# Fitting a minibinder to the sheet of a DUF806 family protein

A binder for this face of a DUF806 family protein has a mixed chemical problem to solve. The strands expose hydrophobic side chains among amides and charged groups, and the neighboring loops carry several aspartates. Covering the greasy parts therefore also means taking water away from polar ones.

The target sequence is: MTPAAKIVGLLCSNADQLVGLKADNICAYKIDNENVDDQDVILVVSEDSAGEQEYGNDDVISILRRITIQFYYPLNYKGDMALTEKAVKAFLLARNIRCYVDAGHIMSPDSQNIIQTLKFNYREREE

The starting binder, 64 residues long, is: NNLPLSADVTMEELLEEMERLKISEAARRWLIAQAEANPEHLIDVFTTMYYLYFVQQRRERAAQ

Computed backbone of the complex, before any changes:
């Protein structure tokens, strides 16, 4: 299973426990779900280059996986962005998926949407 | 388009996709600025480009 598919699967399976999230609004790589609700936050999960590899007995035994979650907030979003982002960070941290970049909130020029980027890593063993 | 997104995306690929999607001039300039500020994370700019395209498509439908 790819890192992006793993993270989307974890989030989708638990979306009702994560304040502000809808499973239909959690996508891998790009928005390609016809059921996306454009009045709620949309999460897009993508992959960064793998990090450091560990070796045992001349074989790779683990890989540092890196993923990015981008939060796209609609115009006039009324939810609590910080609470949702905190919930996602805590949920993933409990599964040893650590946030190492919090880019902060930026505004898009045409649509006045707010965009947040969080980057996570985890170590994956080869078995 | 079903371009597979990976960490290996390039600036040339970003520019080609913006042209194919007919991204507005203002959004194109903004996306290029993001790419120049984050050259090691062009995939982030790609995913944002697709979101801005999605928003553009939804606005066009609402205006009809």
């Amino acid at each position: 299973m790819t890192p992006a598919a793993k993270i989307v699967g974890l989030l989708c399976s638990n979306a009702d426990q994560l304040v502000g999230l809808k499973a239909d609004n959690i996508c891998a790589y790009k928005i390609d779900n016809e059921n996306v609700d454009d009045q709620d936050v949309i999460l897009v999960v993508s992959e960064d280059s793998a990090g450091e590899q560990e070796y045992g007995n001349d074989d790779v035994i683990s890989i540092l996986r890196r993923i990015t979650i981008q939060f796209y907030y609609p115009l006039n979003y009324k939810g609590d962005m910080a609470l949702t982002e905190k919930a996602v960070k805590a949920f993933l941290l409990a599964r040893n998926i650590r946030c190492y970049v919090d880019a902060g909130h930026i505004m898009s020029p045409d649509s006045q949407n707010i965009i947040q980027t969080l980057k996570f890593n985890y170590r994956e063993r080869e078995e | 388009n079903n371009l597979p997104l990976s960490a290996d995306v390039t600036m040339e690929e970003l520019l080609e996709e913006m042209e194919r999607l007919k991204i507005s001039e203002a959004a194109r300039r903004w996306l290029i600025a993001q790419a120049e500020a984050n050259p090691e994370h062009l995939i982030d700019v790609f995913t944002t480009m697709y979101y801005l395209y999605f928003v553009q498509q939804r606005r066009e439908r609402a205006a009809q």

All structures here are computed, and every verdict on binding is a prediction from the modeled interface, not a measurement.

The binder lays its third helix across the strands, while its second helix meets the loop around target Pro109. Each candidate mutates the running best, which is initially the starting binder.

## The third helix and its flanks

Binding after p.His41Met and p.Tyr51Asn, the first candidate, is predicted to be far weaker. Originally, binder His41 rests against target Lys119 from a loop, while binder Tyr51, in the third helix, contacts target Ile31 and Tyr72 and hydrogen-bonds to Asn113. The mutant cannot be placed reliably. Losing the ring is a plausible cause, but the two mutations cannot be separated here.

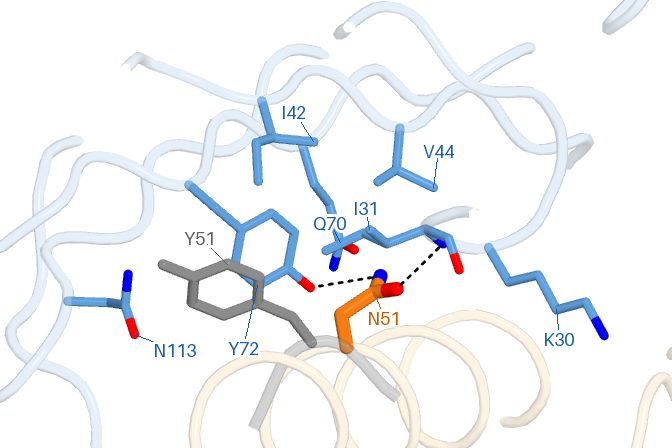
The p.Tyr51Asn site, with the old side chain gray, the new one orange, and target residues including Ile31, Tyr72 and Asn113 blue. Each close-up shows one of several predicted models, with close polar atoms joined by dashes; the description keeps to bonds found in a majority of the models.

With p.Trp30Arg in place, the modeled binder appears to underperform the running best. The tryptophan, on the second helix, covers target Ile106, Ser108 and Pro109. Arginine keeps only Pro109, adding a hydrogen bond to its backbone. Some packing appears elsewhere, but binder Thr47 and Thr48 lose hydrogen bonds to the sheet. A flexible, charged chain probably substitutes poorly for the broad indole.

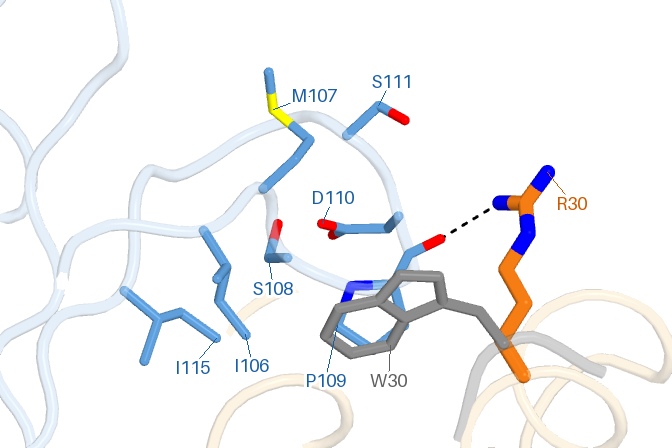
The p.Trp30Arg mutation beside target Ile106, Ser108 and Pro109.

Basically, p.Arg58Trp pushes predicted binding downward. Binder Arg58, late in the third helix, forms a salt bridge with target Asp38. Tryptophan touches target Val36, Asp38 and Ile42, but gives up the charge pair, and binder Tyr50 and Phe54 lose contacts of their own. The new surface apparently does not repay those losses.

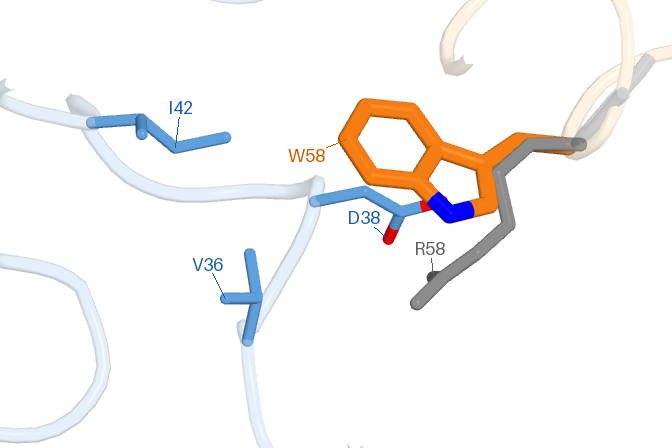
The p.Arg58Trp mutation with target Val36, Asp38 and Ile42.

Binding after p.Thr47Ile is predicted to be stronger, and this candidate becomes the running best. The threonine, in the third helix, touches target Tyr29 and Val44 and hydrogen-bonds to Gln70 and Tyr72. Isoleucine drops those bonds and settles against target Tyr29, Val44 and Tyr72. It keeps the branched shape, and I suspect the added hydrocarbon is worth more than a hydroxyl that must shed water to bind.

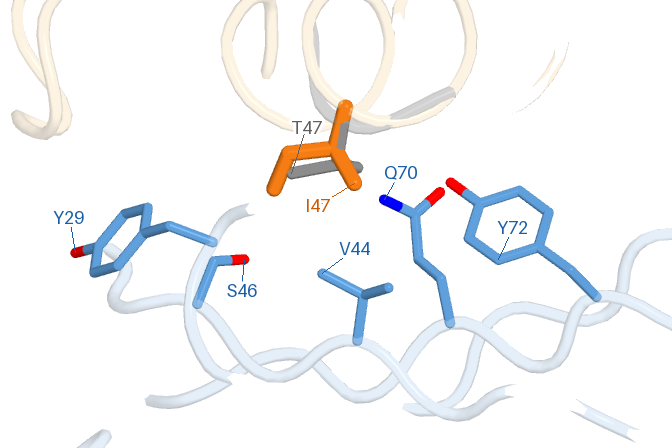
The p.Thr47Ile mutation among target Tyr29, Val44, Gln70 and Tyr72.

## Over the central strands

With p.Asp44Ile and p.Ile47Phe in place, the binder is predicted to fall far below the running best. Binder Asp44, early in the third helix, normally pairs with target Lys119 and has a backbone hydrogen bond with Gln70. The mutations remove that charge and put a bulky ring where binder Ile47 fits. Either could be responsible, and there is no trustworthy pose to inspect.

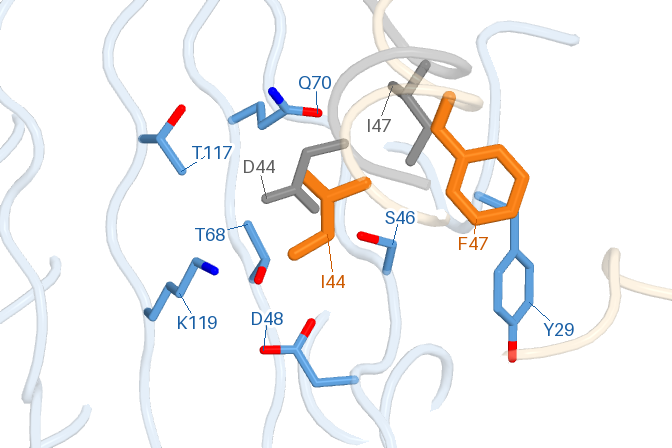
The p.Asp44Ile and p.Ile47Phe mutations near target Tyr29, Gln70 and Lys119.

On its own, p.Tyr51Leu sends predicted binding sharply downward, again leaving the docking uncertain. Leucine is hydrophobic, but it lacks both the flat ring and the hydroxyl that tyrosine presents to target Ile31, Tyr72 and Asn113. Greasiness alone seems insufficient here.

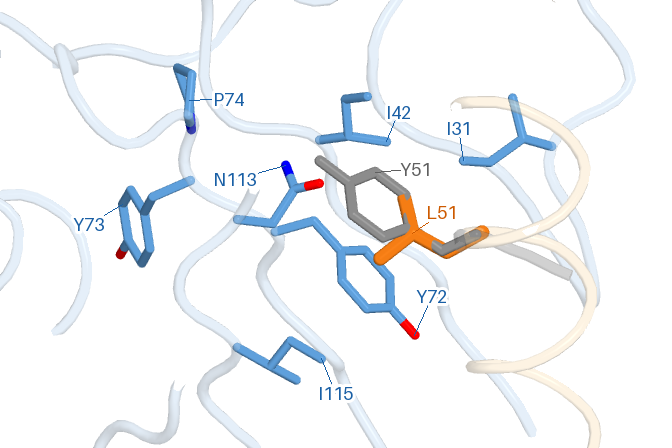
The p.Tyr51Leu mutation facing target Ile31, Tyr72 and Asn113.

Computed binding after p.Asp44Glu is about the same, so aspartate stays. Glutamate preserves the salt bridge to target Lys119 and the backbone bond with Gln70, and still lies near the like charge of target Asp48. Its longer chain adds packing against target Thr68 and Gln70, while binder His41 loses its contact with the lysine.

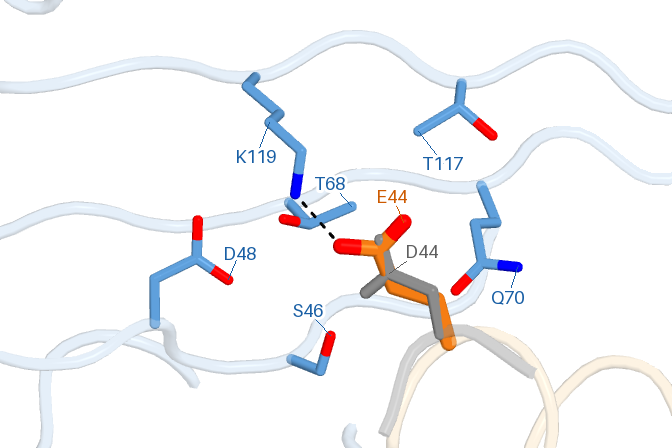
The p.Asp44Glu mutation with target Asp48, Thr68, Gln70 and Lys119.

With p.His41Asp and p.Phe54Asn in place, the binder trails the running best in the prediction. Binder Asp41 gains a salt bridge to target Lys119 but sits close to target Asp48. On the third helix, binder Phe54 spans target Ile31, Val36, Asp38 and Ile42, whereas asparagine merely grazes Ile31. Charge repulsion and the uncovered hydrophobic patch could both contribute.

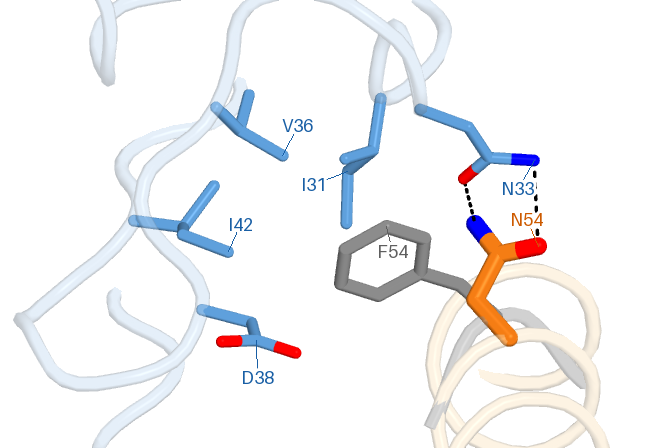
The p.Phe54Asn mutation over target Ile31, Val36, Asp38 and Ile42.

Put simply, p.Asp44Ser lowers predicted binding. Serine keeps the backbone bond with target Gln70 and removes the repulsion from target Asp48, but makes no link to Lys119. Binder Ile43 also leaves target Tyr29, and binder Phe54 leaves target Ile42. Engaging the lysine seems to matter more than relieving the like charges.

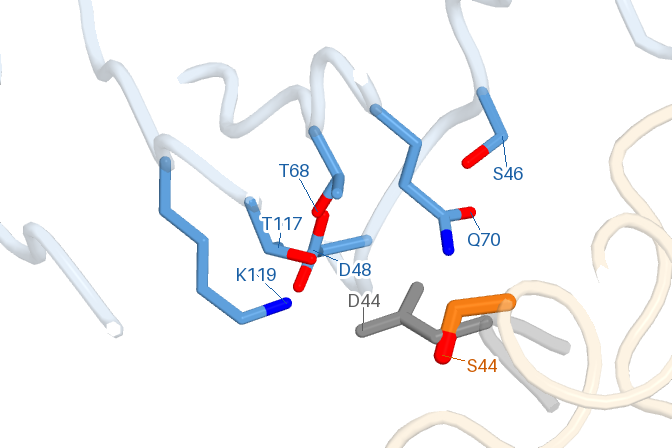
The p.Asp44Ser mutation near target Asp48, Gln70 and Lys119.

Binding after p.Asp44Gly is likewise expected to be weaker. Only the backbone bond with target Gln70 survives at this position, and binder His41 trades target Lys119 for Ser46, Glu47 and Asp48. The lysine thus loses both partners, and glycine may also loosen the helix.

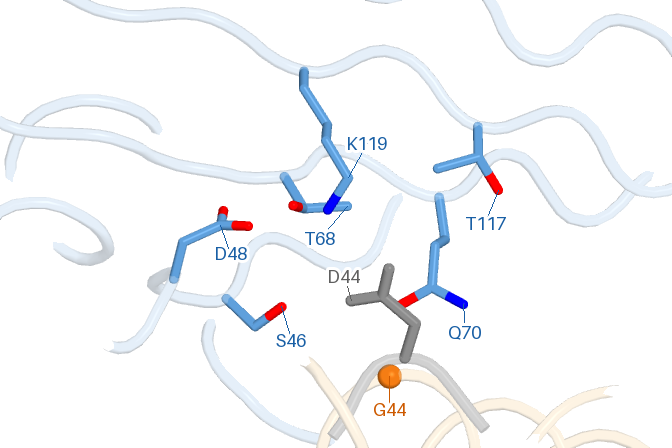
The p.Asp44Gly mutation with target Ser46, Gln70 and Lys119.

## The target's Pro109 loop and the adjoining sheet

With p.Ala26Ile and p.Trp30Ile in the second helix, the modeled binder underperforms the running best by a wide margin. Binder Ala26 just brushes target Pro109 and Asp110, and its replacement finds no lasting partner. Binder Ile30 retains only target Pro109 from the tryptophan's footprint. The pose shifts, and binder Ser24 loses its hydrogen bond to target Asp110. This fits a need for the indole, without isolating it.

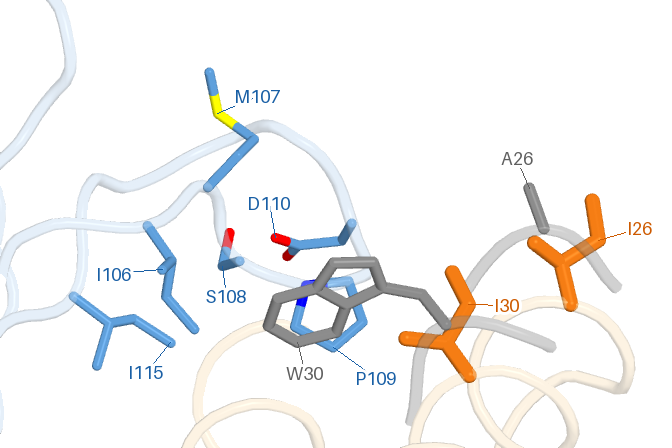
The p.Trp30Ile and p.Ala26Ile mutations beside target Ile106, Pro109 and Asp110.

Together, p.Asp44Ser and p.Arg59Thr drive predicted binding steeply downward. Serine again forfeits the bridge to target Lys119, and threonine, toward the far end of the third helix, loses the arginine's contact with target Ser111. Since serine alone costs less, binder Arg59 probably contributes, although that modest contact hardly explains the size of the drop.

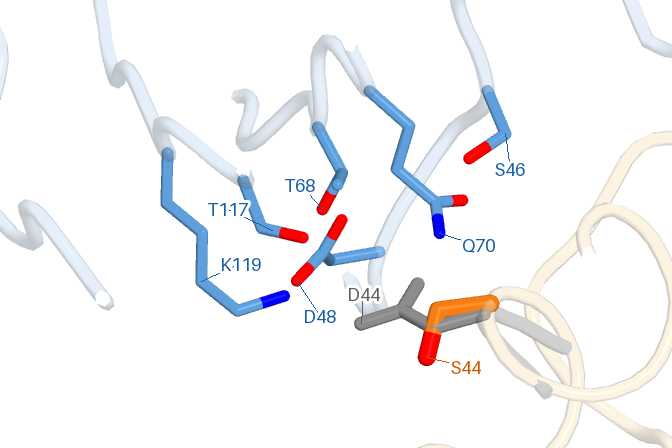
The p.Asp44Ser mutation facing target Asp48, Gln70 and Lys119.

Predicted binding after p.Asp44Asn is essentially unchanged, and aspartate is again retained. Asparagine replaces the salt bridge with a hydrogen bond to target Lys119 and lies against Thr68 and Gln70. Binder His41 also hydrogen-bonds to the lysine. I read this as a position that needs a polar link to that lysine, with or without a formal charge.

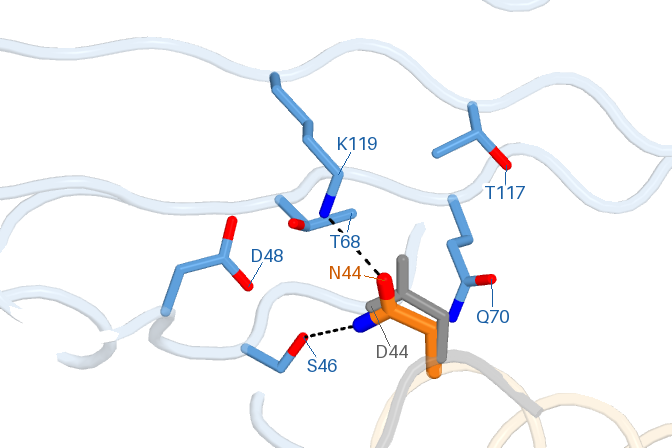
The p.Asp44Asn mutation with target Thr68, Gln70 and Lys119.

With p.Ala27Asn and p.Tyr51Phe in place, the binder is predicted to outbind the running best, and both mutations are carried forward. On the second helix, asparagine rests against target Asp110, which alanine scarcely reaches. Binder Ala26 now packs against target Pro109, and binder Trp30 adds target Ile115, though binder Ile43 and Phe54 lose some packing. Phenylalanine keeps the ring contacts with target Ile31, Tyr72 and Asn113 without the hydrogen bond. The hydroxyl therefore looks dispensable, but the gain cannot be assigned to either mutation alone.

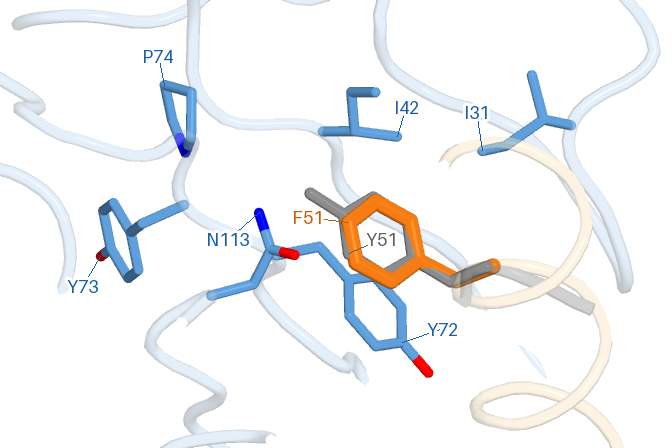
The p.Tyr51Phe mutation among target Ile31, Tyr72 and Asn113.

## The binder's N-terminal loop and third helix

Basically, p.Leu3Asn leaves predicted binding where it is, and the mutation is not kept. The leucine, in the opening loop, leans on target Tyr29, whereas asparagine makes no persistent contact. This edge interaction seems to count for little, perhaps because binder Leu5 touches the same ring.

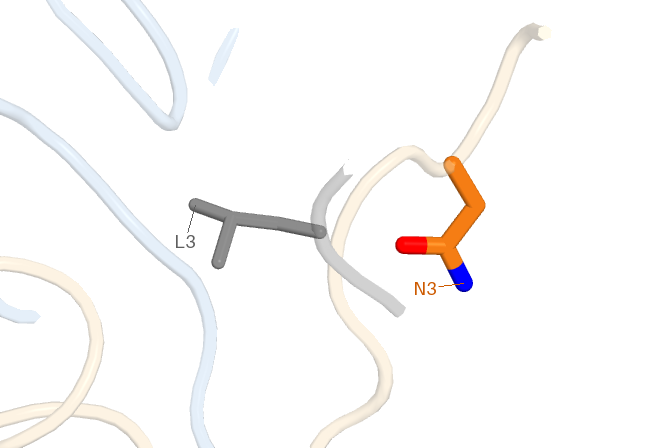
The p.Leu3Asn mutation, with the old binder overlaid on the new pose and no target residue near enough to draw.

Binding after p.Phe51Asp is predicted to be far weaker, and no dependable complex emerges. The ring against target Ile31, Tyr72 and Asn113 gives way to a short carboxylate that would be costly to bury. Along with the leucine and asparagine candidates, this points to a need for an aromatic side chain.

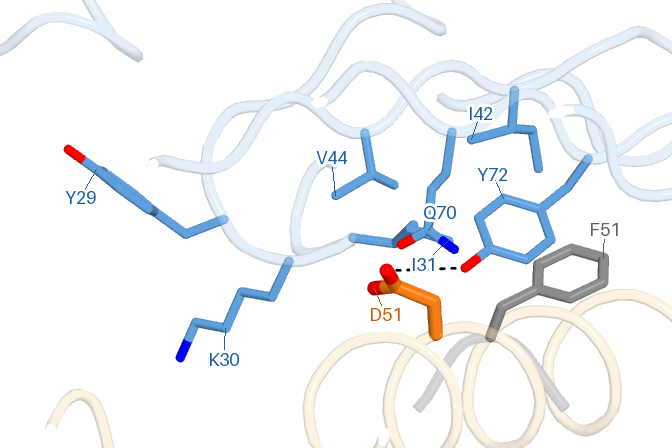
The p.Phe51Asp mutation near target Ile31, Val44 and Tyr72.

With p.Arg58Lys in place, the modeled binder appears to match the running best, which keeps its arginine. Lysine maintains the salt bridge to target Asp38 and packs against it, while binder Phe54 loses target Val36. Set beside the tryptophan result, this suggests that positive charge is the useful feature.

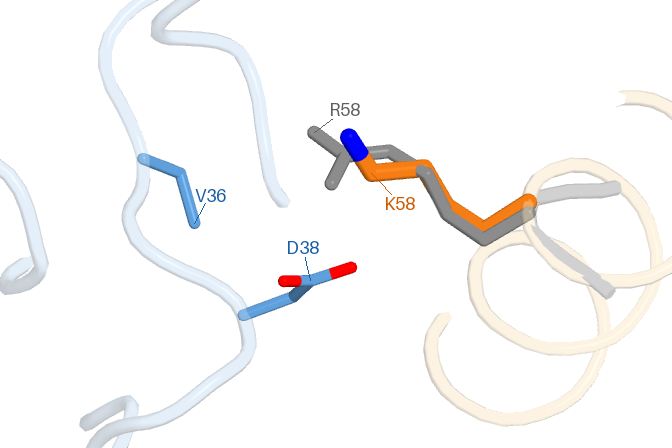
The p.Arg58Lys mutation beside target Val36 and Asp38.

In effect, p.Ser24Thr and p.Thr48Met move predicted binding neither up nor down, and neither is adopted. Binder Thr24 preserves the serine's hydrogen bond from its loop to target Asp110. In the third helix, methionine loses the threonine's side-chain hydrogen bonds to target Gln70 and Tyr72, but keeps the packing and backbone bond with Tyr72. Binder Trp30 gains a hydrogen bond to the backbone of target Met107, and binder Ile47 reaches target Gln70, which may compensate.

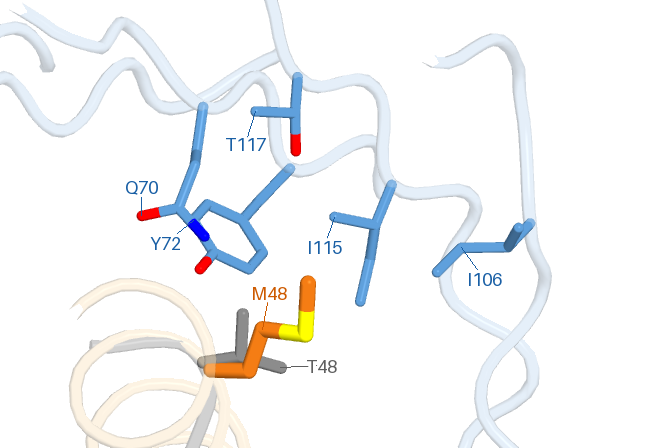
The p.Thr48Met mutation with target Gln70, Tyr72 and Ile115.

## The whole interface

The best design overall carries p.Ala27Asn, p.Thr47Ile and p.Tyr51Phe, and its predicted binding is far better than that of the starting binder.

Its sequence is: NNLPLSADVTMEELLEEMERLKISEANRRWLIAQAEANPEHLIDVFITMYFLYFVQQRRERAAQ

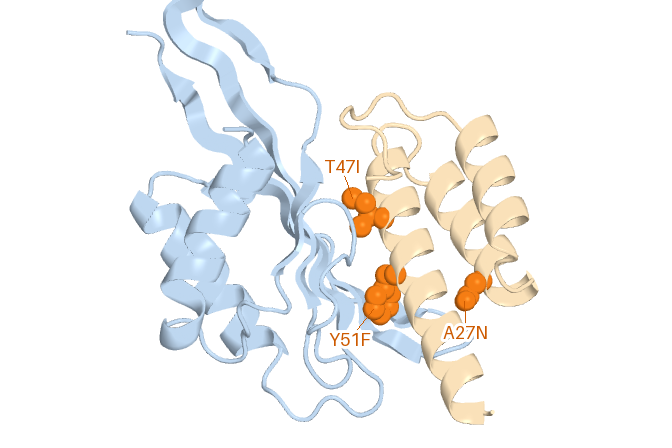
The final complex, with the target pale blue, the binder pale orange, and side chains that differ from the start as orange spheres.

The predictions favor a hydrophobic center on the third helix, with isoleucine at binder position 47 against target Val44 and Tyr72, and an aromatic ring at 51 against target Ile31, Tyr72 and Asn113. They also favor binder Trp30 spread over target Ile106 through Pro109. Binder Phe54 on target Ile31 and Val36, binder Asn27 on target Asp110 and binder Arg59 on target Ser111 look worth keeping, though each is tested only alongside another mutation.

Around that center, the models prefer an acid or amide at binder position 44 that reaches target Lys119, and a positive side chain at 58 for target Asp38. Binder positions 3, 24 and 48 tolerate the substitutions tried. The predictions argue against a nonaromatic residue at binder position 51, replacing the indole at 30, shortening 44 until it misses the lysine, and trading the charge at 58 for bulk.